The surface this binder covers is mostly helical, with a short loop and part of a strand alongside, and it mixes hydrophobic side chains with polar and charged ones. It belongs to a MerR HTH family regulatory protein from Bacteroidota, and the binder is a nanobody of 126 residues.

The target sequence, which may be one domain of the protein: METNKMILVEQFCSNCDINFSFIEALNENGVIEIVVVEDKKYILNEQLKTLERAIQFHYELNINIEGIDVIHNLLHQIDDLQEELRAANNKLKAFNIDE

The starting nanobody: QVQLVESGGGPVEAGGSLRLSCAASGRTRLLFYMAWFRQAPGKEREFLSVLDRPSGETSIADSVKGRFTMSRDPAKITVYLQMNGLKPEDTAVYYCAASSSYLGDDADLAEDYDDWGQGTQVTVSS

Structure prediction before any mutation:
């Protein structure tokens, strides 16, 4: 189930020692979406897993934003292929239902 | 890797107070959740409280609400558990735990935490 909880970007950056400019760069490259409500910038809780991964790439593996963007797109492609594989497997199981 | 070190445990008389601390070191940017659990002899680990570091929000288990409070040091990756009105049934090993993954509604489940401290003993005498 999805939650609509949001986290203030300024608070997140302060609490987790993350540069605000890095978060903005992720947004500008489409890696995460920043939501603006009443002139304040938020990130959705559902995006925390993507953000966790980007933080690890940048701060621990020294990957720049361009590299993170490439990795992000490649991971989406992998997810898409895995879903296609699951769908194909489910069709194979359907052929066995009338046994 | 993340290292978690608890301190502040010890013997205390019933009705007394203790303040536990847990200091994190290592790869701390990924610590999205820091939590307190306890384990009494012969029982399973019991969730006490959690800090959601991205939001700064804390939650505390109903069983200890009003007596225990969780807080953090804004300058360090350190969390505290203030325990007031201690009872003999609070006797347990108290553990600090951390997770670098989004836990959602499951932040109170011990199996979802990847990093654990060695624990600190709290003994409440009557």
């Amino acid at each position: 189930m999805e939650t609509n909880k949001m986290i203030l970007v300024e608070q997140f950056c302060s609490n987790c020692d993350i540069n605000f400019s890095f978060i903005e760069a992720l947004n500008e490259n489409g890696v995460i979406e920043i939501v603006v409500v009443e002139d304040k910038k938020y990130i959705l809780n559902e995006q925390l897993k993507t953000l966790e991964r980007a933080i690890q790439f940048h701060y621990e593996l020294n990957i720049n934003i361009e590299g993170i963007d490439v990795i992000h797109n490649l991971l989406h492609q992998i997810d898409d292929l895995q879903e296609e594989l699951r769908a194909a497997n489910n069709k194979l199981k359907a052929f066995n239902i009338d046994e | 890797q993340v290292q978690l070190v608890e301190s502040g445990g010890g013997p205390v008389e019933a009705g007394g107070s203790l303040r536990l601390s847990c200091a994190a070191s290592g790869r701390t940017r990924l610590l999205f959740y820091m939590a307190w659990f306890r384990q009494a002899p012969g029982k399973e680990r019991e969730f006490l409280s959690v800090l959601d570091r991205p939001s700064g929000e804390t939650s505390i288990a109903d069983s200890v609400k009003g007596r225990f409070t969780m807080s953090r040091d804004p300058a360090k990756i350190t969390v505290y558990l203030q325990m007031n009105g201690l009872k003999p049934e609070d006797t347990a090993v108290y553990y600090c735990a951390a997770s670098s993954s989004y836990l959602g509604d499951d932040a109170d489940l011990a199996e979802d935490y990847d990093d654990w401290g060695q624990g600190t003993q709290v003994t409440v005498s009557s």

Residues are numbered sequentially along each chain, not by an antibody scheme. Every structure and outcome here is a computational prediction, and no affinity has been measured. Each trial mutates the current lead, which at first is the starting design.

Q: The starting design has no reliable pose, so its residues have no contacts to describe. How would you characterise the predicted impact of Leu30→Phe/Asp52→Phe/Gly56→Thr, in CDR1 and CDR2, on the bound state?

A: The bound state is predicted to be stabilised, and this variant becomes the current lead. The binder's Phe30 lies against target Ile18, Ile55, Tyr59 and Glu60, and its Phe52 against target Ile7 and Leu48. Thr56 only grazes target Gln11 and Asn15. Aromatic rings plausibly suit these largely hydrophobic patches, though the three mutations cannot be credited separately.

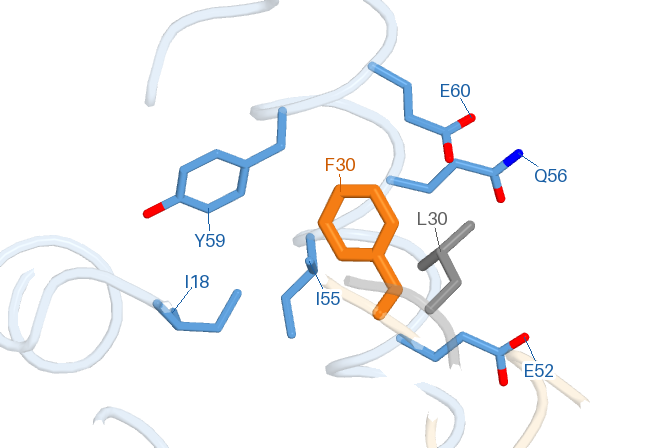
Leu30→Phe near target Ile18, Ile55, Tyr59 and Glu60, with the old side chain gray, the new one orange and target residues blue. In every panel, a dashed line is a polar contact in that particular model; a bond that most other predictions lack is treated as absent in the text.

Q: Ser101, in CDR3, hydrogen-bonds to target Glu52. Could Ser101→Lys give the binder a tighter hold on the target?

A: No, the predicted hold stays similar, and the lead is unchanged. Lys101 rests against target Glu52 without forming a salt bridge, and the binder's Ser55 picks up target Ile7. Packing seems to make up for the lost hydrogen bond.

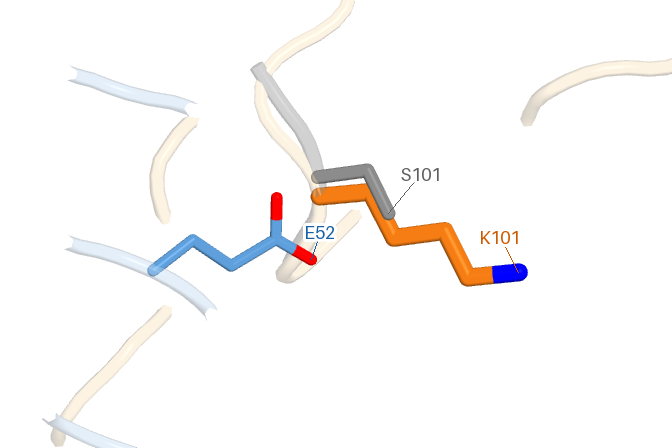
Ser101→Lys beside target Glu52.

Q: Arg27, in CDR1, leans on target Glu60 and forms a salt bridge with it. Does Arg27→Thr bring about stronger binding than that of the current lead?

A: No; predicted binding matches the lead, which stays. Thr27 hardly reaches target Glu60, so this particular salt bridge appears to contribute little.

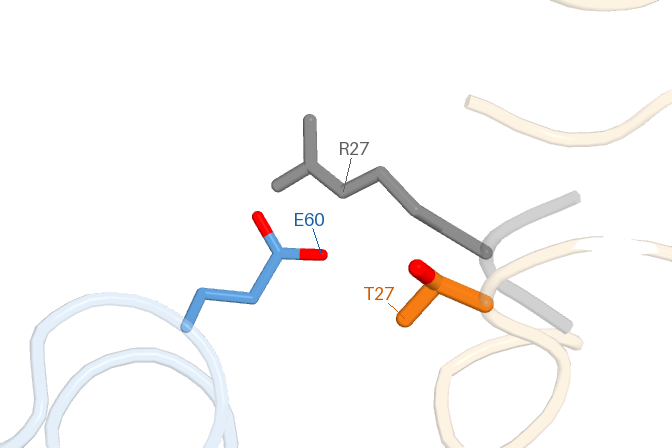
Arg27→Thr beside target Glu60.

Q: Ser100, in CDR3, just brushes target Glu52. Relative to the current lead, is the Ser100→Arg variant a tighter or a looser binder?

A: Tighter, by prediction, and it takes the lead. Arg100 forms a salt bridge with target Glu60. The binder's Phe30 also gains contact with target Gln56, and Pro54 with target Ile7. The long, positive side chain probably helps by reaching a carboxylate that serine cannot.

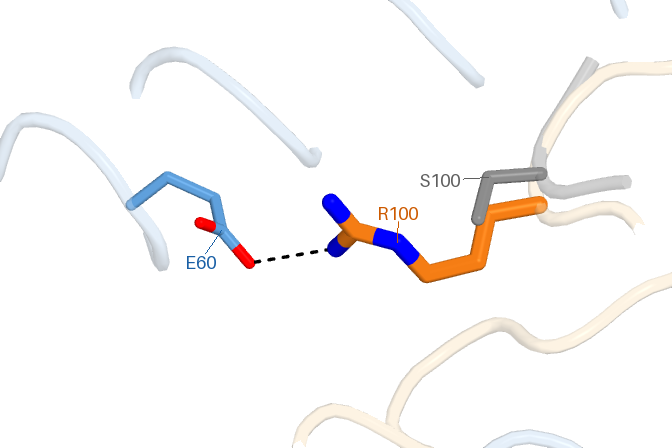
Ser100→Arg beside target Glu60.

Q: In CDR2, Pro54 nestles against target Ile7, Phe12 and Cys16, with a backbone hydrogen bond to Asn15. Ser55 touches target Ile7 and makes a backbone hydrogen bond with Gln11. Does the Pro54→Leu/Ser55→Ile variant bind more tightly than the current lead does?

A: No, it is predicted to bind far less tightly and is dropped. No dependable pose remains. Proline restricts the backbone, so removing it may disturb the loop, but this trial cannot separate the two mutations.

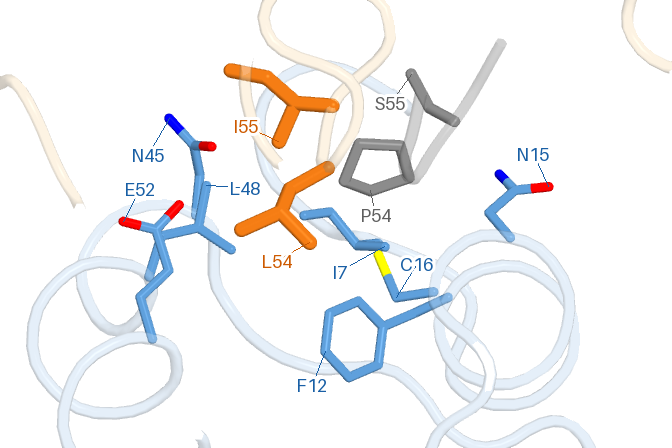
Pro54→Leu/Ser55→Ile with target Ile7, Phe12, Asn15, Cys16 and Leu48.

Q: Pro54 has those same contacts, while Thr56 skims target Gln11 and Asn15. How would you characterise the impact of Pro54→Lys/Thr56→Ile on the bound state?

A: The modelled bound state is greatly destabilised, and the lead stands. Again the binder cannot be placed with confidence. A flexible, charged lysine seems a poor match for the hydrophobic spot that proline fills, although Ile56 may share the blame.

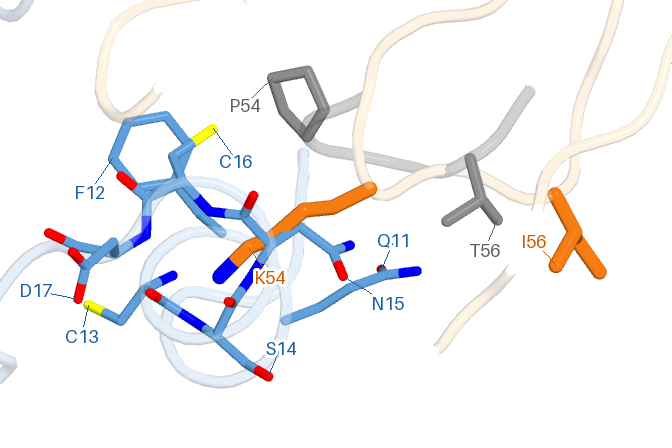
Pro54→Lys/Thr56→Ile laid onto the earlier design's pose, near target Gln11, Phe12, Asn15 and Cys16.

Q: Arg29, in CDR1, lies along target Asp17, Ile18 and Tyr59, forming a salt bridge with Asp17 and a hydrogen bond to its backbone. In CDR3, Ser101 hydrogen-bonds to target Glu52. Tyr102 contacts target Glu2, Leu48 and Lys49, with a hydrogen bond to Glu2 and a backbone one to Glu52. Could Arg29→Tyr/Ser101→Asn/Tyr102→His give a tighter hold?

A: No, a far looser hold is predicted, so the lead is kept. The pose becomes uncertain. Losing arginine's charge pairing or tyrosine's broad ring could each matter, and the trial does not say which does.

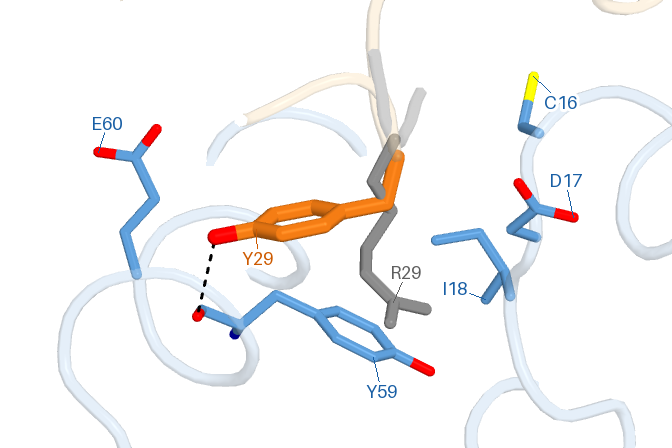
Arg29→Tyr near target Asp17, Ile18 and Tyr59.

Q: Arg29 still pairs with target Asp17, and Gly104, in CDR3, barely meets target Met1 and Glu2. Does Arg29→Phe/Gly104→Glu bring about stronger binding than that of the lead?

A: No, predicted binding weakens, and the variant is set aside. Phe29 sits against target Ile55 and Tyr59, leaving Asp17 behind, while Glu104 only grazes target Lys49. The binder's Phe30 loses target Glu60, and Phe32 loses target Phe12 and Cys16. Both aromatic replacements at 29 accompany a decline, suggesting that a ring cannot replace the charge pair, though neither is tried alone.

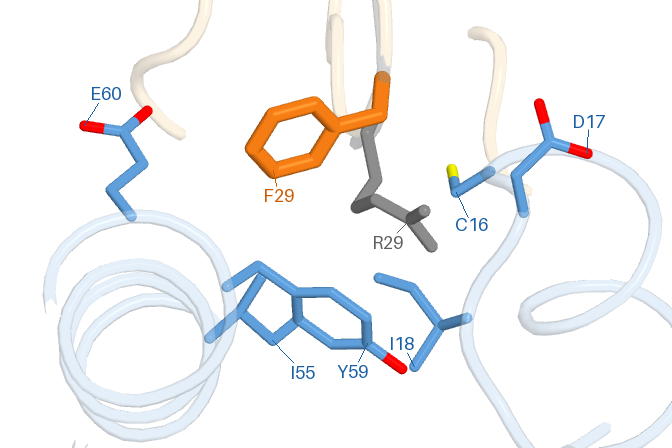
Arg29→Phe near target Asp17, Ile18, Ile55 and Tyr59.

Q: Ser55 contacts target Ile7 and Gln11, and Ser101 bonds to target Glu52. Relative to the lead, is Ser55→Ile/Ser101→His a tighter or a looser binder?

A: Neither; expected affinity matches the lead, which remains. Ile55 presses against target Ile7 and Gln11 and keeps the backbone bond, while His101 touches and hydrogen-bonds to target Glu52. The binder's Thr56 gains a hydrogen bond to target Asn15, and Phe32 loses target Cys16. Since Ile55 is tolerated here, suspicion for the Pro54→Leu/Ser55→Ile result shifts to the leucine.

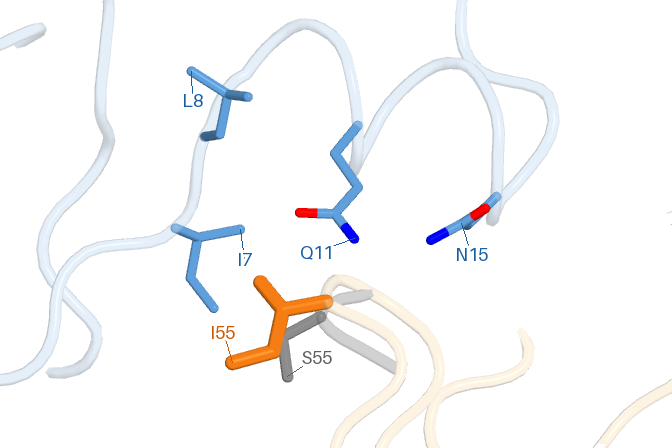
Ser55→Ile near target Ile7, Gln11 and Asn15.

Q: Ser59, in CDR2, has only a faint contact with target Met1. Does the Ser59→Arg variant bind more tightly than the lead does?

A: No, about as tightly in the prediction, and it is not adopted. Arg59 settles against target Met1, and the binder's Tyr33 gains a hydrogen bond to target Glu2. Chain ends are often mobile, which may be why these contacts add little.

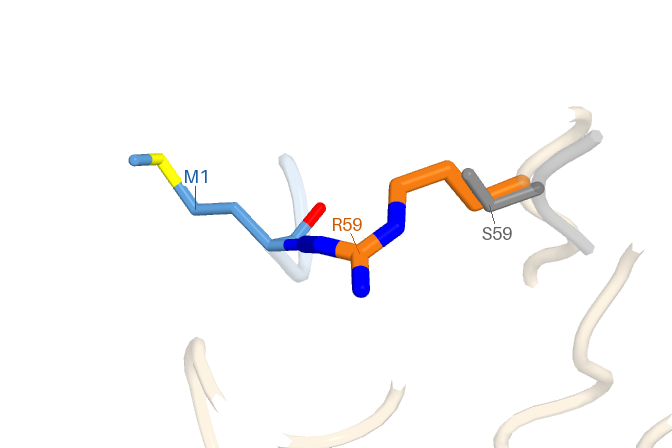
Ser59→Arg beside target Met1.

Q: Phe32, in CDR1, rests on target Phe12 and Cys16. Ser55 contacts target Ile7 and Gln11, and Asp105, in CDR3, has no lasting target contact. How would you characterise the impact of Phe32→Ser/Ser55→Gly/Asp105→Ser?

A: The bound state is predicted to be severely destabilised, and the lead is retained. No trustworthy pose emerges. Serine removes hydrophobic bulk at 32 and glycine may loosen CDR2, but the individual effects are unknown.

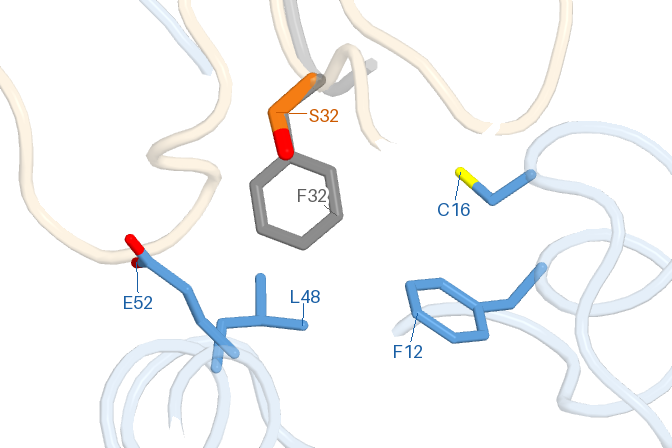
Phe32→Ser laid onto the earlier design's pose, near target Phe12, Cys16, Leu48 and Glu52.

Q: Arg53, in CDR2, hydrogen-bonds with target Asn15, through both its own backbone and that of Asn15. Ser55 again meets target Ile7 and Gln11. Could Arg53→Val/Ser55→Asp give a tighter hold?

A: Yes, a tighter hold is predicted, and this becomes the current lead. Val53 keeps its backbone bond and now fits against target Asn15. Asp55 keeps the backbone bond to target Gln11 but leaves Ile7, and the binder's Phe32 loses target Cys16. These contacts do not clearly explain the gain, and neither mutation can claim it alone.

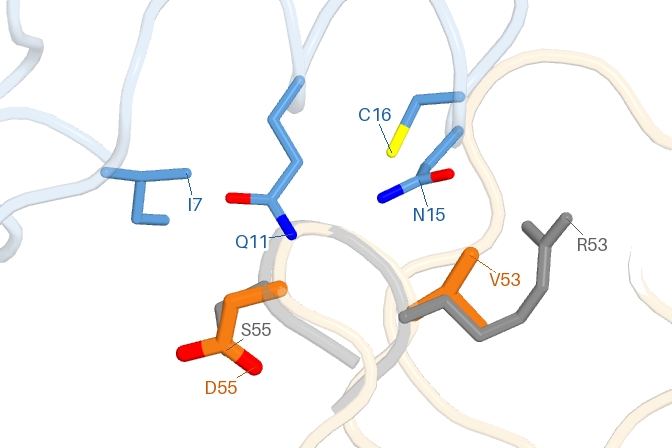
Arg53→Val/Ser55→Asp near target Ile7, Gln11, Asn15 and Cys16.

Q: Pro54 still sits among target Ile7, Phe12 and Cys16, its backbone bonded to Asn15. Does Pro54→Asn bring about stronger binding than that of the lead?

A: No, computed binding weakens sharply, and the lead holds. This single mutation is enough to leave the pose unresolved. Asparagine offers neither proline's nonpolar ring nor its backbone restraint, and either may be needed.

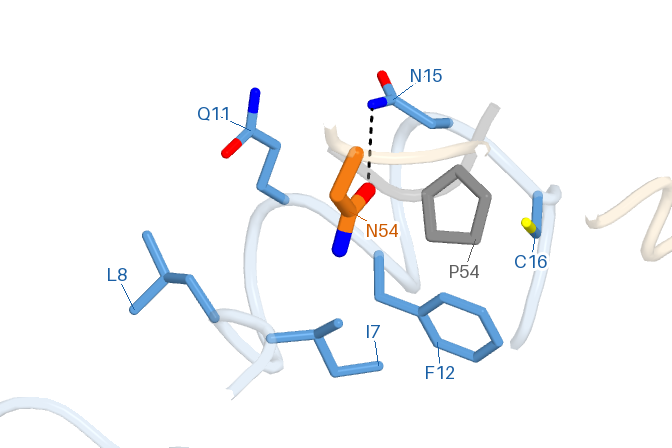
Pro54→Asn near target Ile7, Phe12, Asn15 and Cys16.

Q: Phe32 now contacts target Phe12, Leu48 and Glu52. Relative to the lead, is Phe32→Leu a tighter or a looser binder?

A: Tighter, as modelled, and it is carried forward. Leu32 itself only brushes target Cys16 and Leu48. The binder's Phe30, however, gains target Leu48 and Leu51, and Phe52 gains target Asn45, while Tyr102 gives up backbone bonds to target Lys49 and Glu52. A smaller residue that is still hydrophobic probably lets the neighbouring rings seat better.

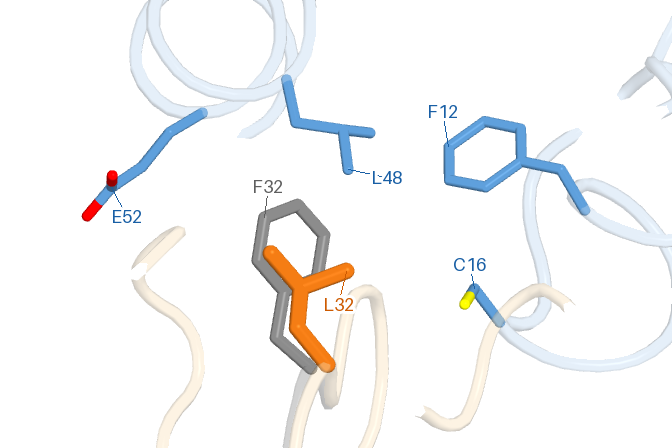
Phe32→Leu near target Phe12, Cys16, Leu48 and Glu52.

Q: Phe30 is now surrounded by target Phe12, Ile18, Leu48, Leu51, Glu52 and Ile55, and its backbone hydrogen-bonds to that of Cys16. Does the Phe30→Leu variant bind more tightly than the lead does?

A: No, less tightly by prediction, so Phe30 stays. Leu30 keeps the backbone bond and target Phe12, Glu52 and Ile55, but loses Ile18, Leu48 and Leu51. The binder's Tyr102 regains its backbone bond to target Glu52. Leucine appears too small to fill this hydrophobic site.

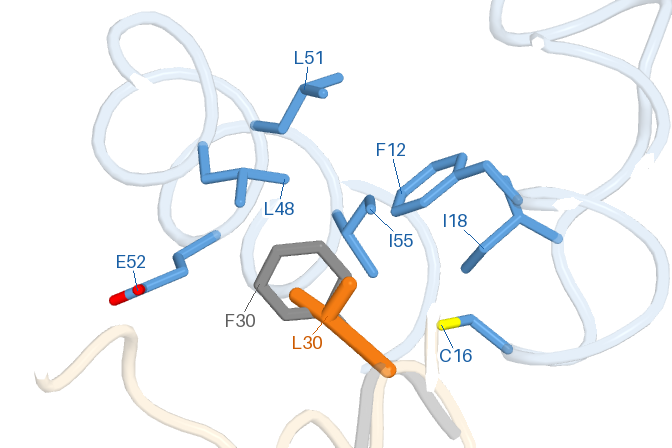
Phe30→Leu among target Phe12, Ile18, Leu48, Leu51 and Ile55.

Q: Pro54 retains its contacts with target Ile7, Phe12, Asn15 and Cys16. How would you characterise the impact of Pro54→Leu alone?

A: The computed bound state is greatly destabilised, with no credible pose, and the lead is unchanged. Leucine is hydrophobic yet fares like asparagine and lysine, so proline's compact shape or backbone restraint is probably what counts.

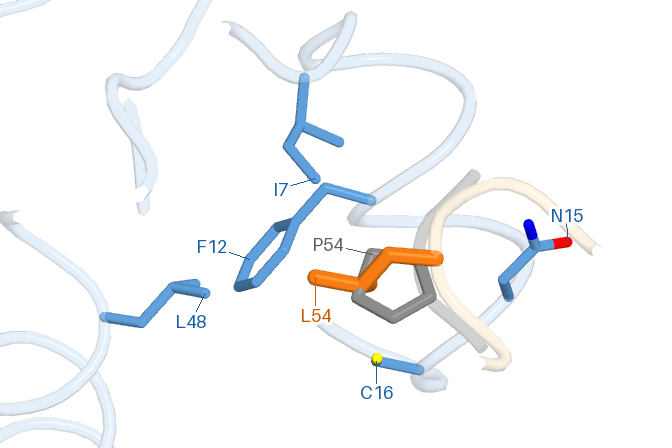
Pro54→Leu near target Ile7, Phe12, Asn15 and Cys16.

Q: Leu31, in CDR1, lightly touches target Cys16, and Tyr102 lies across target Asn45, Leu48 and Lys49. Could Leu31→Asp/Tyr102→Asp give a tighter hold?

A: No, the predicted hold is far looser, and the variant is discarded. Asp31 still skims target Cys16, and Asp102 keeps only target Lys49. The binder's Arg72 gains contact with target Asn15 and a hydrogen bond to its backbone, but Phe30 loses target Leu48, Leu51 and the backbone bond to Cys16. Carboxylates near hydrophobic surface probably unsettle the packing, though either mutation could be responsible.

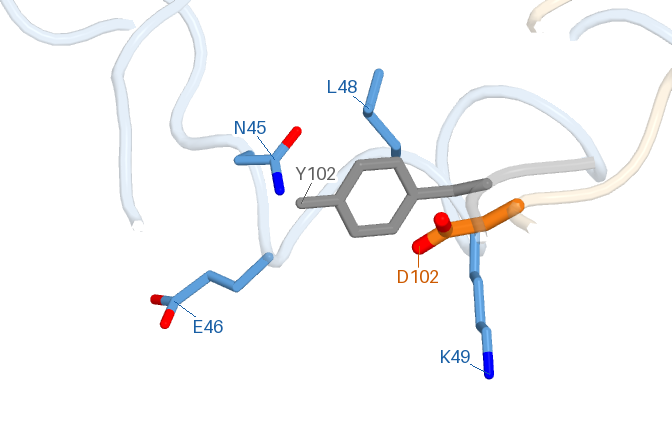
Tyr102→Asp near target Asn45, Leu48 and Lys49.

The best design overall carries Leu30→Phe/Phe32→Leu/Asp52→Phe/Arg53→Val/Ser55→Asp/Gly56→Thr/Ser100→Arg. It has a confidently modelled interface and is predicted to bind far better than the start.

Its sequence: QVQLVESGGGPVEAGGSLRLSCAASGRTRFLLYMAWFRQAPGKEREFLSVLFVPDTETSIADSVKGRFTMSRDPAKITVYLQMNGLKPEDTAVYYCAASRSYLGDDADLAEDYDDWGQGTQVTVSS

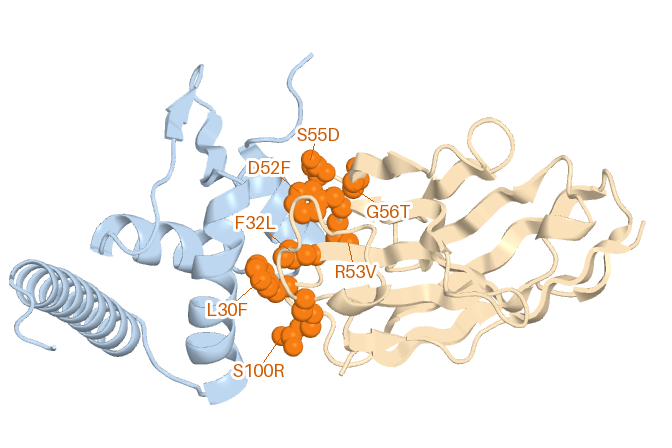
The final complex, with the target pale blue, the binder pale orange and side chains that differ from the start as orange spheres.

What does this target want from a binder? The predictions favor a hydrophobic centre: phenylalanine at binder position 30, amid target Phe12, Ile18, Leu48, Leu51 and Ile55, with the smaller leucine at 32. They favor proline at 54, against target Ile7, Phe12 and Cys16, in a loop whose backbone bonds to Gln11 and Asn15. The binder's Phe52 and Tyr102 supply rings near target Leu48, while its Arg29 and Arg100 pair with target Asp17 and Glu60. Of these four, only Arg100 is tested alone.

Binder positions 27, 55, 59 and 101 appear more forgiving. The predictions argue most clearly against replacing Pro54 or shrinking Phe30. From combined mutations only, they also caution against aromatics at 29, serine at 32 and acids at 31 and 102.